The target is a DUF952 domain-containing protein from Waddlia chondrophila: MRNKMTPQYLYKILPVENWKKSRGMDSAKLTDADQDFIHFAREDQLDRIVGKYWDKVPEYVILKIDIAKLPGKLIFEANPGGENKYYHLYGGSIPLEAVIESKIIKK

The starting binder is a nanobody, numbered sequentially along its chain: QVQLVESGGGLVQVGGSLRLSCVVSGSIDSLGIMGWYRQAPGKRREMVADILSGGDIFYAGSVKGRFTISRDNAKKTSYLQMNNVKPEDTGVYYCRLLASKSYWGQGTQVTVSS

Predicted complex (target, then binder):
């Protein structure tokens, strides 16, 4: 049942500078916000995340991630102190081979 | 075992064009990111361009607008079209396949002469 509900793709939003520095590496260069576990969004959560955290950021990138290529453990749970659930990746990374698409947003 | 073979290198005049090819041979479960890097004498290897499995492309600033990367997944091949070449484009060009691990070609020399 739970695997039927797990999406094939998840999304990661990064500052454009982090994404540019990631090209040429093996894995995406994350921010300090992902020190303990990596935060992902489902496609249907993107508008909320952009509105909450990225609304005043002039340029950022949205990465489409193939979760089949992610090492680590993916858990659907609330952020610390929050009520809405998101996918979190523990003990893993975002290998660049897992990044299917990228979309740079300029305001 | 996986092998990457570059071809198309050689001597090219400033402002000219050259097309590099990289063919992936051997058993591999899936293609990942195909890329091109270069190394001039006495310098570190630098990224030139890559193309993700989904088709998204990145270029180094020094080549953007002059070079074009493409891939043909059916032929397991990447291409680097080098137009309007400059002396600073001289170096050994390596193709890279990033999949379950990183694979590199042996390199092909590109020399830009006036």
């Amino acid at each position: 049942m739970r695997n039927k509900m797990t999406p094939q793709y998840l999304y990661k939003i990064l500052p454009v500078e982090n994404w540019k520095k990631s090209r040429g590496m093996d894995s995406a260069k994350l921010t300090d916000a992902d020190q303990d576990f990596i935060h992902f969004a489902r496609e249907d959560q993107l508008d909320r995340i952009v509105g909450k955290y990225w609304d005043k950021v002039p340029e950022y990138v949205i990465l489409k991630i193939d979760i089949a290529k992610l090492p680590g453990k993916l858990i659907f749970e609330a952020n610390p102190g929050g009520e809405n659930k998101y996918y979190h990746l523990y003990g893993g990374s975002i290998p660049l081979e897992a990044v299917i698409e990228s979309k740079i947003i300029k305001k | 075992q996986v092998q990457l073979v570059e071809s198309g290198g050689g001597l090219v005049q400033v402002g000219g064009s050259l097309r590099l090819s990289c063919v992936v041979s051997g058993s591999i479960d899936s293609l990942g990111i195909m890329g091109w890097y270069r190394q001039a004498p006495g310098k570190r290897r630098e990224m030139v361009a890559d193309i993700l499995s989904g088709g998204d492309i990145f270029y180094a600033g020094s080549v953007k607008g002059r070079f074009t990367i493409s891939r043909d997944n059916a032929k397991k091949t990447s291409y680097l079209q080098m137009n309007n070449v400059k002396p600073e484009d001289t170096g050994v060009y390596y193709c890279r396949l990033l999949a379950s691990k990183s694979y590199w070609g042996q390199g092909t020399q590109v020399t830009v002469s006036s």

On the target, the site includes helical W19 and K20 and the loop from R23 to D26. It also takes in the helical stretch L96 to A98, the turn through V99 into the strand I100 to S102, and nearby D66 and K69. All structures and outcomes here are computed, and none comes from a binding measurement.

Every edit is on the binder. Each variant is built from the incumbent, the best design so far, and compared with it.

## Variant 1: D50E, F58T, L98V

In CDR2, D50 forms a salt bridge with target R23, and F58 rests against target K20 and R23. L98 in CDR3 lies against target D26. Predicted affinity is lower, so the starting design stays. The variant has no reliable placement on the target. Two side chains shrink, plausibly costing contact area, but no single edit can be blamed.

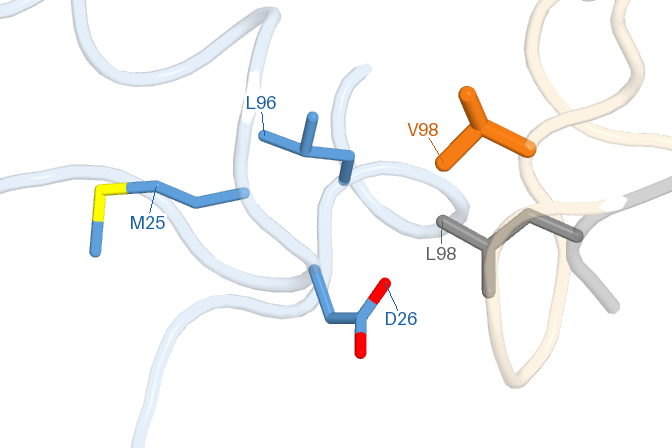
L98V beside target M25, D26 and L96, with the old side chain gray, the new one orange and the target blue. In every panel, a dashed line is a polar contact in that particular model; the text goes by what most predictions agree on, which may be fewer bonds.

## Variant 2: D50E, G54S

D50 pairs with target R23, while G54 in CDR2 only grazes target I100. This variant ranks lower and is dropped. Its binding mode is uncertain. Glutamate keeps the charge but may overreach R23, and serine may crowd the approach to I100.

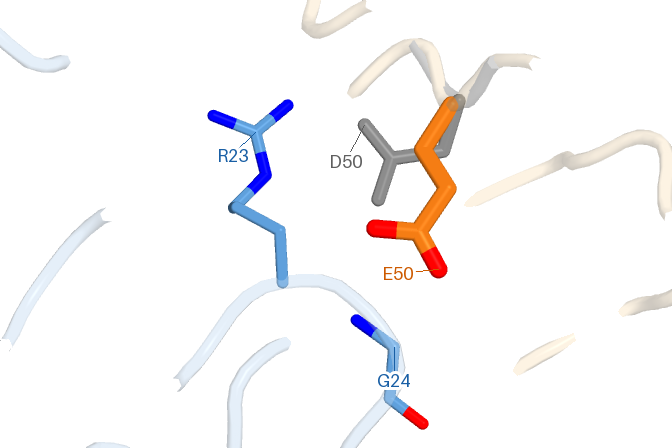
D50E near target R23 and G24, overlaid on the earlier design's pose.

## Variant 3: S53R

S53 in CDR2 has no consistent contact with the target. With arginine here, the nanobody is expected to be a weaker binder, and the incumbent stands. No dependable complex emerges to show why. Adding a long, positive side chain is not enough in this background.

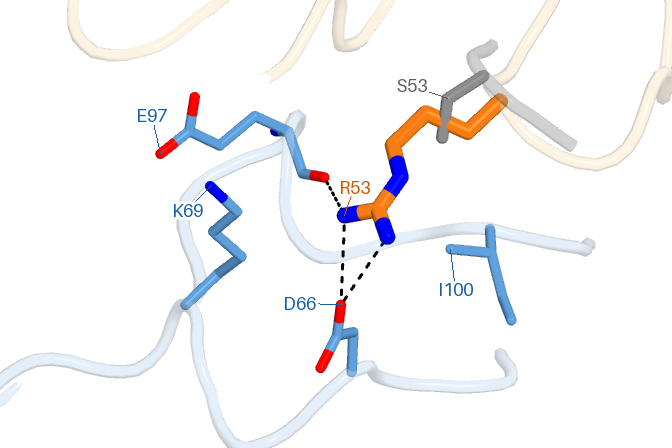
S53R with target D66, K69, E97 and I100.

## Variant 4: R96K, L98V, S100R

In CDR3, R96 makes a salt bridge with target D26, and L98 leans on the same residue. The backbone of S100 hydrogen-bonds to target E97. The combination ranks lower and is discarded, with its pose unresolved. Lysine keeps the charge but offers fewer hydrogen-bond donors than arginine, which is one possible cost.

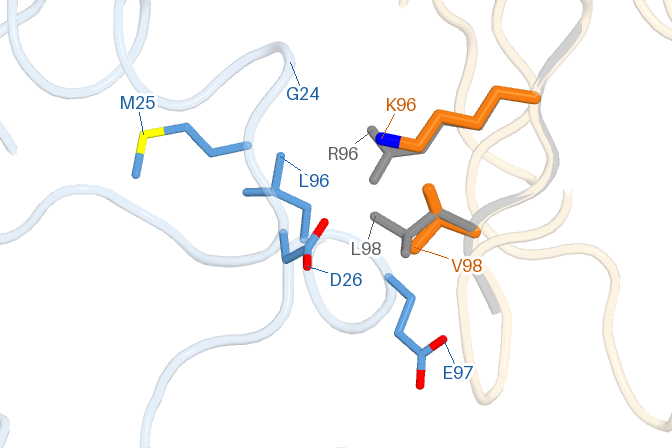
L98V and R96K near target G24, M25 and D26, overlaid on the earlier design's pose.

## Variant 5: L52I, S53R, I57T

Within CDR2, L52 sits against target R23, S53 has no steady partner, and I57 just brushes target R23. Predicted affinity is higher, and all three edits enter the incumbent.

I52 now lies against target E101, while T57 stays peripheral. R53 forms a salt bridge with target D66, hydrogen-bonds to the backbone of target E97 and rests on target I100. Binder G54 gains a backbone-to-backbone hydrogen bond with that isoleucine. Since S53R alone ranks lower, the arginine seems to need a neighbouring edit, perhaps the branched I52, to seat the loop.

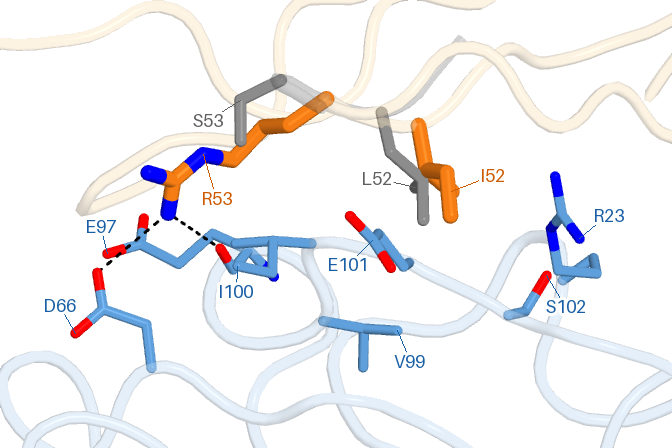
L52I and S53R among target R23, D66, E97, I100 and E101.

## Variant 6: G54F, F58T

G54 makes the new backbone bond to target I100, and F58 covers target K20 and R23. The variant ranks far lower, so neither edit is kept. It finds no convincing pose. A ring at 54 could obstruct the close backbone approach, while threonine cannot supply the broad surface of F58.

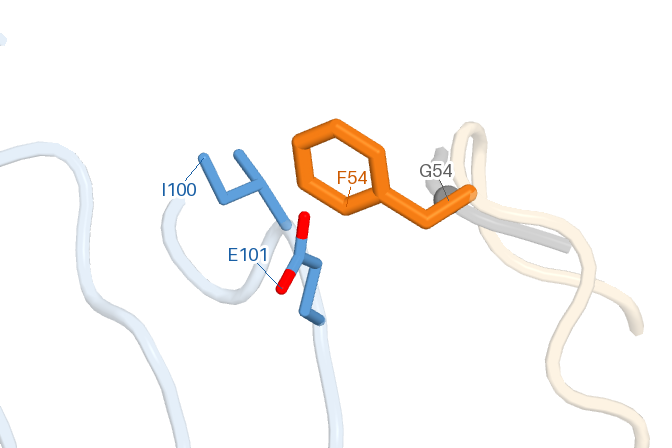
G54F by target I100 and E101, overlaid on the earlier design's pose.

## Variant 7: S30T, D50G, A99S

S30 in CDR1 lightly contacts target K69, as A99 in CDR3 does target E97. D50 lies against target R23 and pairs with its charge. A much weaker binder is expected, and the incumbent holds. The complex is poorly defined, but removing the acid that meets R23 is the likeliest cause.

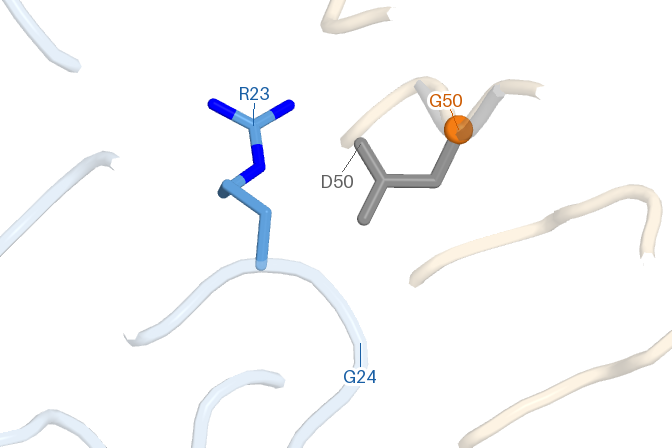
D50G near target R23 and G24, overlaid on the earlier design's pose.

## Variant 8: I33L, D56E, L98R

I33 in CDR1 contacts target L96, and L98 contacts target D26. D56 in CDR2 holds target R23 by a salt bridge and a backbone hydrogen bond, and also bonds to target S102. Predicted affinity is far lower, and the edits are rejected. No trustworthy pose results. Lengthening D56 may upset bonds that depend on its reach, though either other edit could contribute.

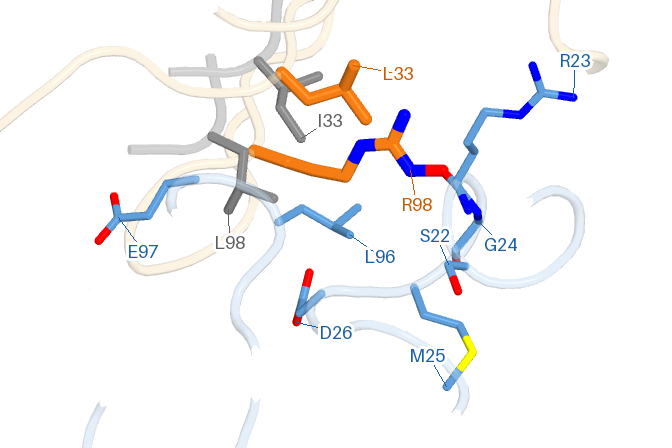
L98R and I33L with target R23, D26, L96 and E97.

## Variant 9: T57E, S100E

T57 sits at the fringe of target R23, and the S100 backbone bonds to target E97. This pair ranks far lower and is set aside. The placement is uncertain, but glutamate at 100 would bring negative charge near the target's acidic E97 and D26, suggesting repulsion.

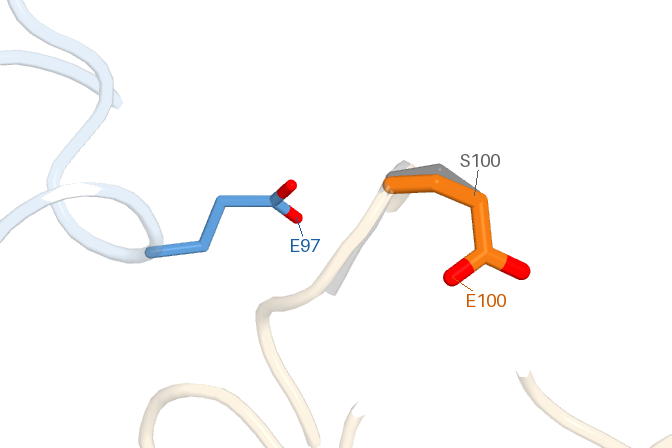
S100E next to target E97, overlaid on the earlier design's pose.

## Variant 10: I52F, F58L

I52 rests on target E101, and F58 on target K20 and R23. The result is expected to be a much weaker binder, leaving the incumbent unchanged. There is no credible pose to inspect. Phenylalanine may be too bulky at 52, and leucine lacks a flat face for the long basic side chains opposite 58.

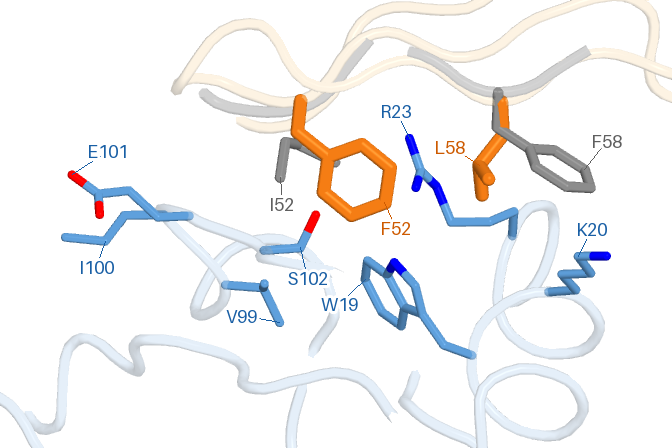
I52F and F58L near target W19, K20, R23 and E101, overlaid on the earlier design's pose.

## Variant 11: L98N, S100G

L98 lies against target D26, while S100 reaches target E97 through its backbone. The variant ranks higher and becomes the incumbent.

N98 hydrogen-bonds to target D26 and the backbone of target M25, whereas G100 only skims target D26 and E97. Elsewhere, S30 bonds to target E97, I33 reaches target R23 and I52 meets target W19. Framework residue M47 loses contact with target R23, and R96 loses its salt bridge to target D26. New polar bonds or a more flexible CDR3 could explain the gain.

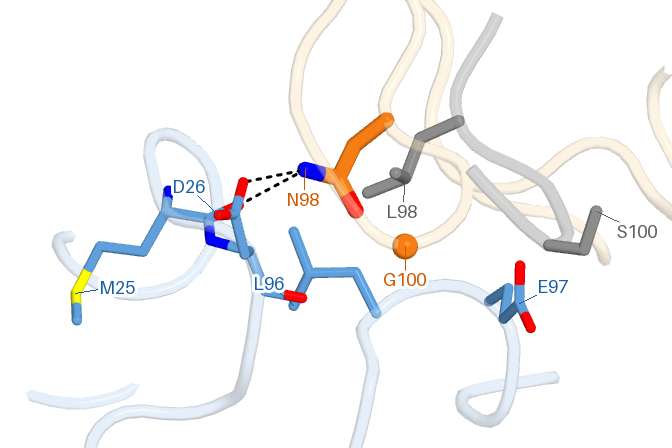
L98N and S100G with target M25, D26, L96 and E97.

## Variant 12: R96K, S102D

R96 now bonds to the backbone of target R23 and M25 and lies against target G24. The backbone of binder S102, in CDR3, bonds to target D26. Predicted affinity is much lower, so both edits are dropped. The pose is unresolved. Lysine probably cannot reproduce arginine's spread of bonds, and the added aspartate may repel D26.

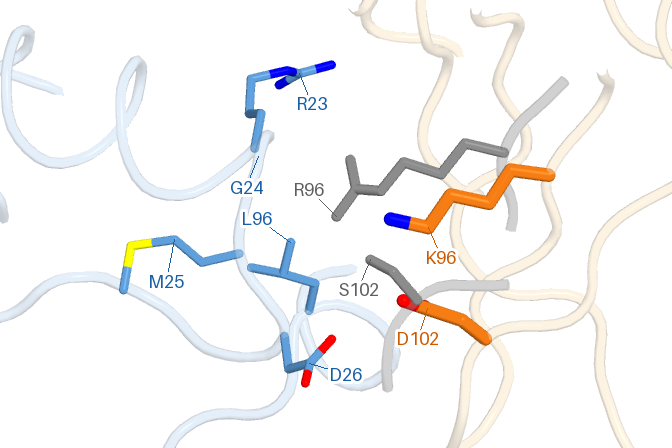
R96K and S102D with target R23, G24, M25 and D26.

## Variant 13: I33V

I33 touches both R23 and L96 of the target. With valine, a stronger binder is expected, and the edit is carried forward.

V33 keeps only the contact with L96. M47 returns to target R23, and R96 regains its salt bridge with target D26 while shifting a backbone-directed bond from target R23 to G24. The S30 bond to target E97 and the I52 contact with target W19 disappear. This lone edit earns the credit, and removing one methyl group plausibly lets the target loop settle better.

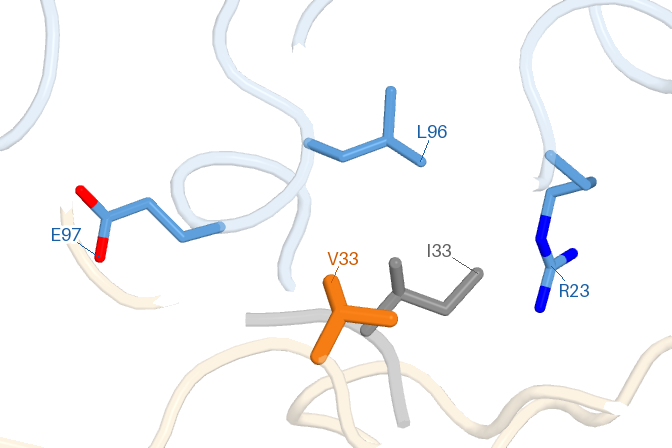
I33V with target R23, L96 and E97.

## Variant 14: V33W, F58R, N98K

V33 contacts target L96, and F58 contacts target K20 and R23. N98 by now only brushes target M25, D26, L96 and E97. The variant ranks far lower and is not kept. It has no reliable pose. Tryptophan likely overfills position 33, and arginine at 58 would face like charges.

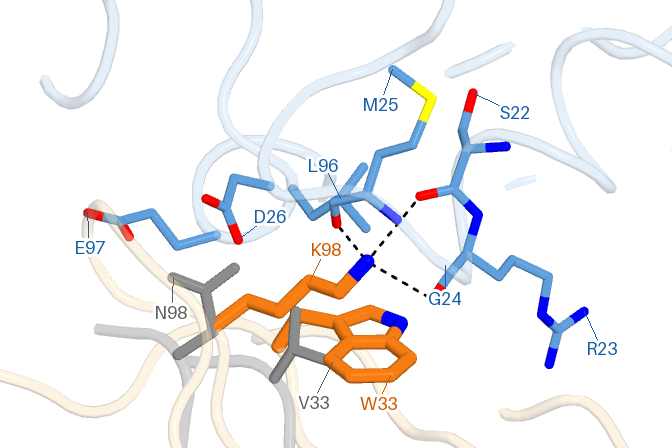
N98K and V33W with target R23, D26, L96 and E97.

## Variant 15: G32A, G100E, S102N

G32 in CDR1 grazes target E97, to which the G100 backbone now bonds. Binder S102 makes faint contact with target D26. Predicted affinity is far lower, and the incumbent remains. The binding mode is again uncertain. As in variant 9, an acid at 100 may be repelled, and replacing two glycines could also strain the loops.

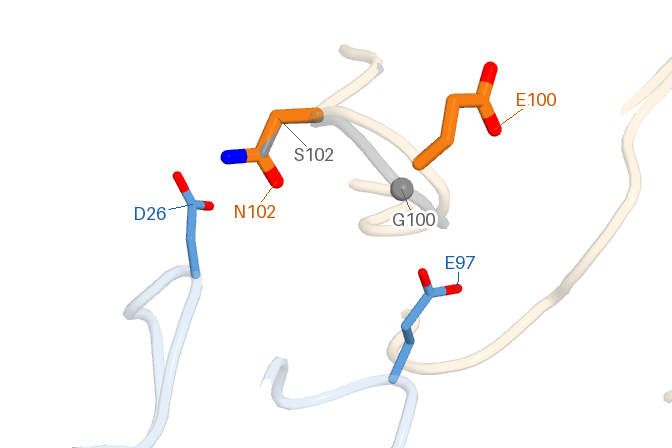
S102N and G100E near target D26 and E97, overlaid on the earlier design's pose.

## Variant 16: T57S, N98L

T57 is marginal to target R23, and N98 has only light contacts with target M25, D26, L96 and E97. This variant ranks higher and takes over as incumbent.

S57 stays marginal, but the restored L98 nestles against target D26 and L96. D50 gains a hydrogen bond to the backbone of target G24, and the A99 backbone gains one to target E97. With asparagine's bonds already faded, leucine probably fills the space better, although T57S may contribute. The preference at 98 seems to depend on its surroundings.

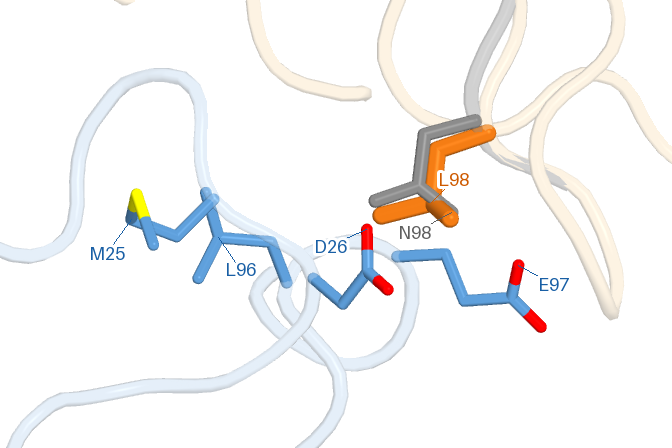
N98L with target M25, D26, L96 and E97.

## Variant 17: V33H, R53H

V33 rests on target L96 and E97. R53 lies along target D66, E97 and I100, with a salt bridge to D66 and a bond to the E97 backbone. A much weaker binder is expected, so the edits are discarded.

H33 retains only target L96, and H53 only target I100. Both M47 and R96 lose their hold on target G24. Histidine is shorter than arginine and mostly neutral, which likely explains the lost salt bridge.

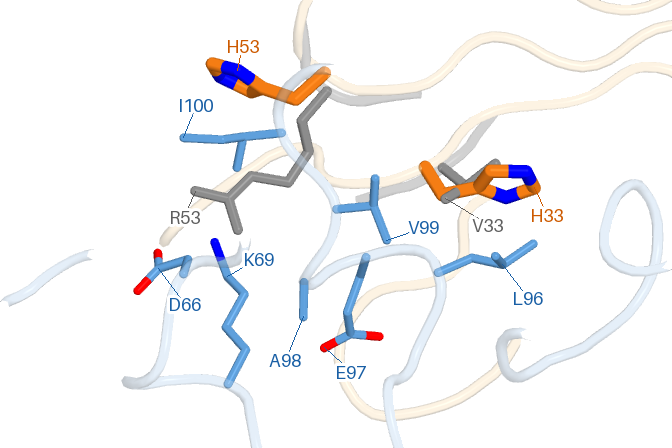
R53H and V33H with target D66, L96, E97 and I100.

## Variant 18: R53K, R96V

R53 links target D66, E97 and I100. R96 bonds to the backbone of target G24 and M25 and pairs with target D26. Predicted affinity is far lower, and the incumbent stays.

K53 merely grazes target V99 and I100, and V96 has no lasting contact. D50 loses its bond to target G24, and L98 comes away from target D26 and L96. Valine cannot replace arginine's polar bonds, and charge alone appears insufficient at 53.

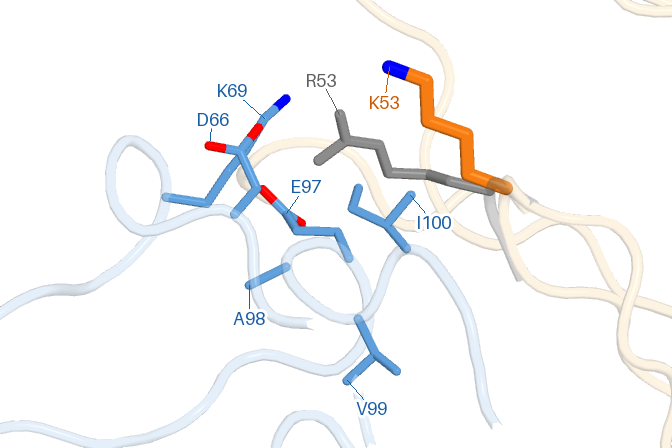
R53K with target D66, E97, V99 and I100.

## Variant 19: I52L, F58L

I52 lies against target E101, and F58 spans target K20 and R23. The variant ranks far lower and is rejected.

L52 moves onto target W19, R23 and V99, while L58 keeps R23 but loses K20. The shift away from E101 and the missing ring are both plausible costs, which this pair cannot separate.

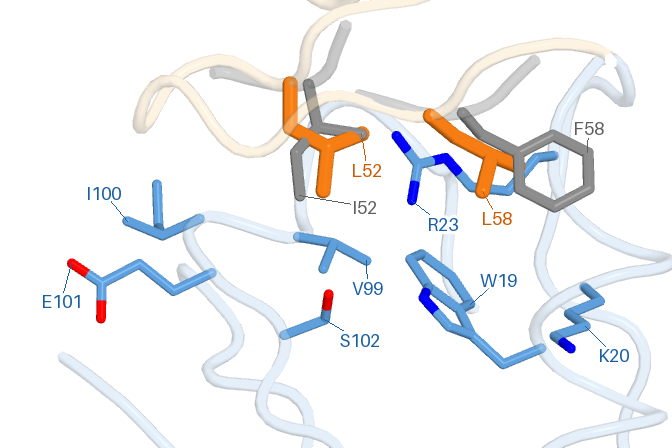
I52L and F58L with target W19, K20, R23, V99 and E101.

## The final design

The best design overall is variant 16: QVQLVESGGGLVQVGGSLRLSCVVSGSIDSLGVMGWYRQAPGKRREMVADIIRGGDSFYAGSVKGRFTISRDNAKKTSYLQMNNVKPEDTGVYYCRLLAGKSYWGQGTQVTVSS

It differs from the start by I33V, L52I, S53R, I57S and S100G. It ranks far higher than the starting nanobody, and its interface is predicted with confidence.

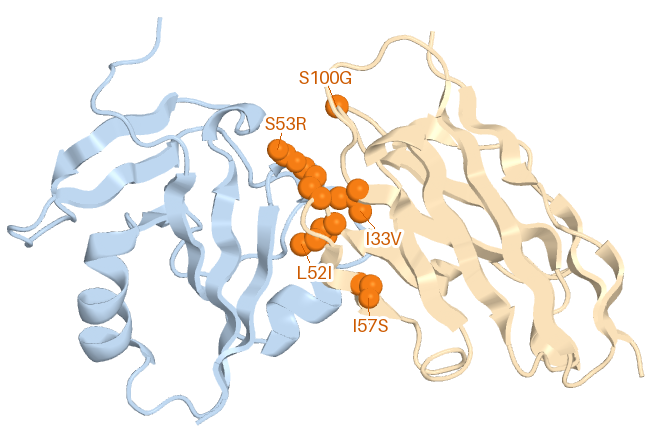
The final complex, with the target pale blue, the binder pale orange and side chains that differ from the start as orange spheres.

## What the target asks of a binder

The predictions favor surrounding target R23 with short acids at binder positions 50 and 56, an aromatic ring at 58 and the framework methionine at 47. Arginine is favored at 96, where it binds target D26 and the adjoining loop backbone, and framework Y37 adds a bond to target G24.

Along the target strand, the favored arrangement is I52, R53 and G54 together, so that the arginine reaches target D66 and the glycine backbone meets target I100. Near target L96 and E97, the predictions favor a small hydrophobic residue at 33, leucine at 98 in the final context, and glycine at 100, where the backbone makes the contact.

They disfavor longer acids at 50 and 56, substitutes for either arginine, loss of the ring at 58, bulk at 33, 52 or 54, and negative charge at 100 or 102. These cautions come from combined edits, so they are inferences about each position.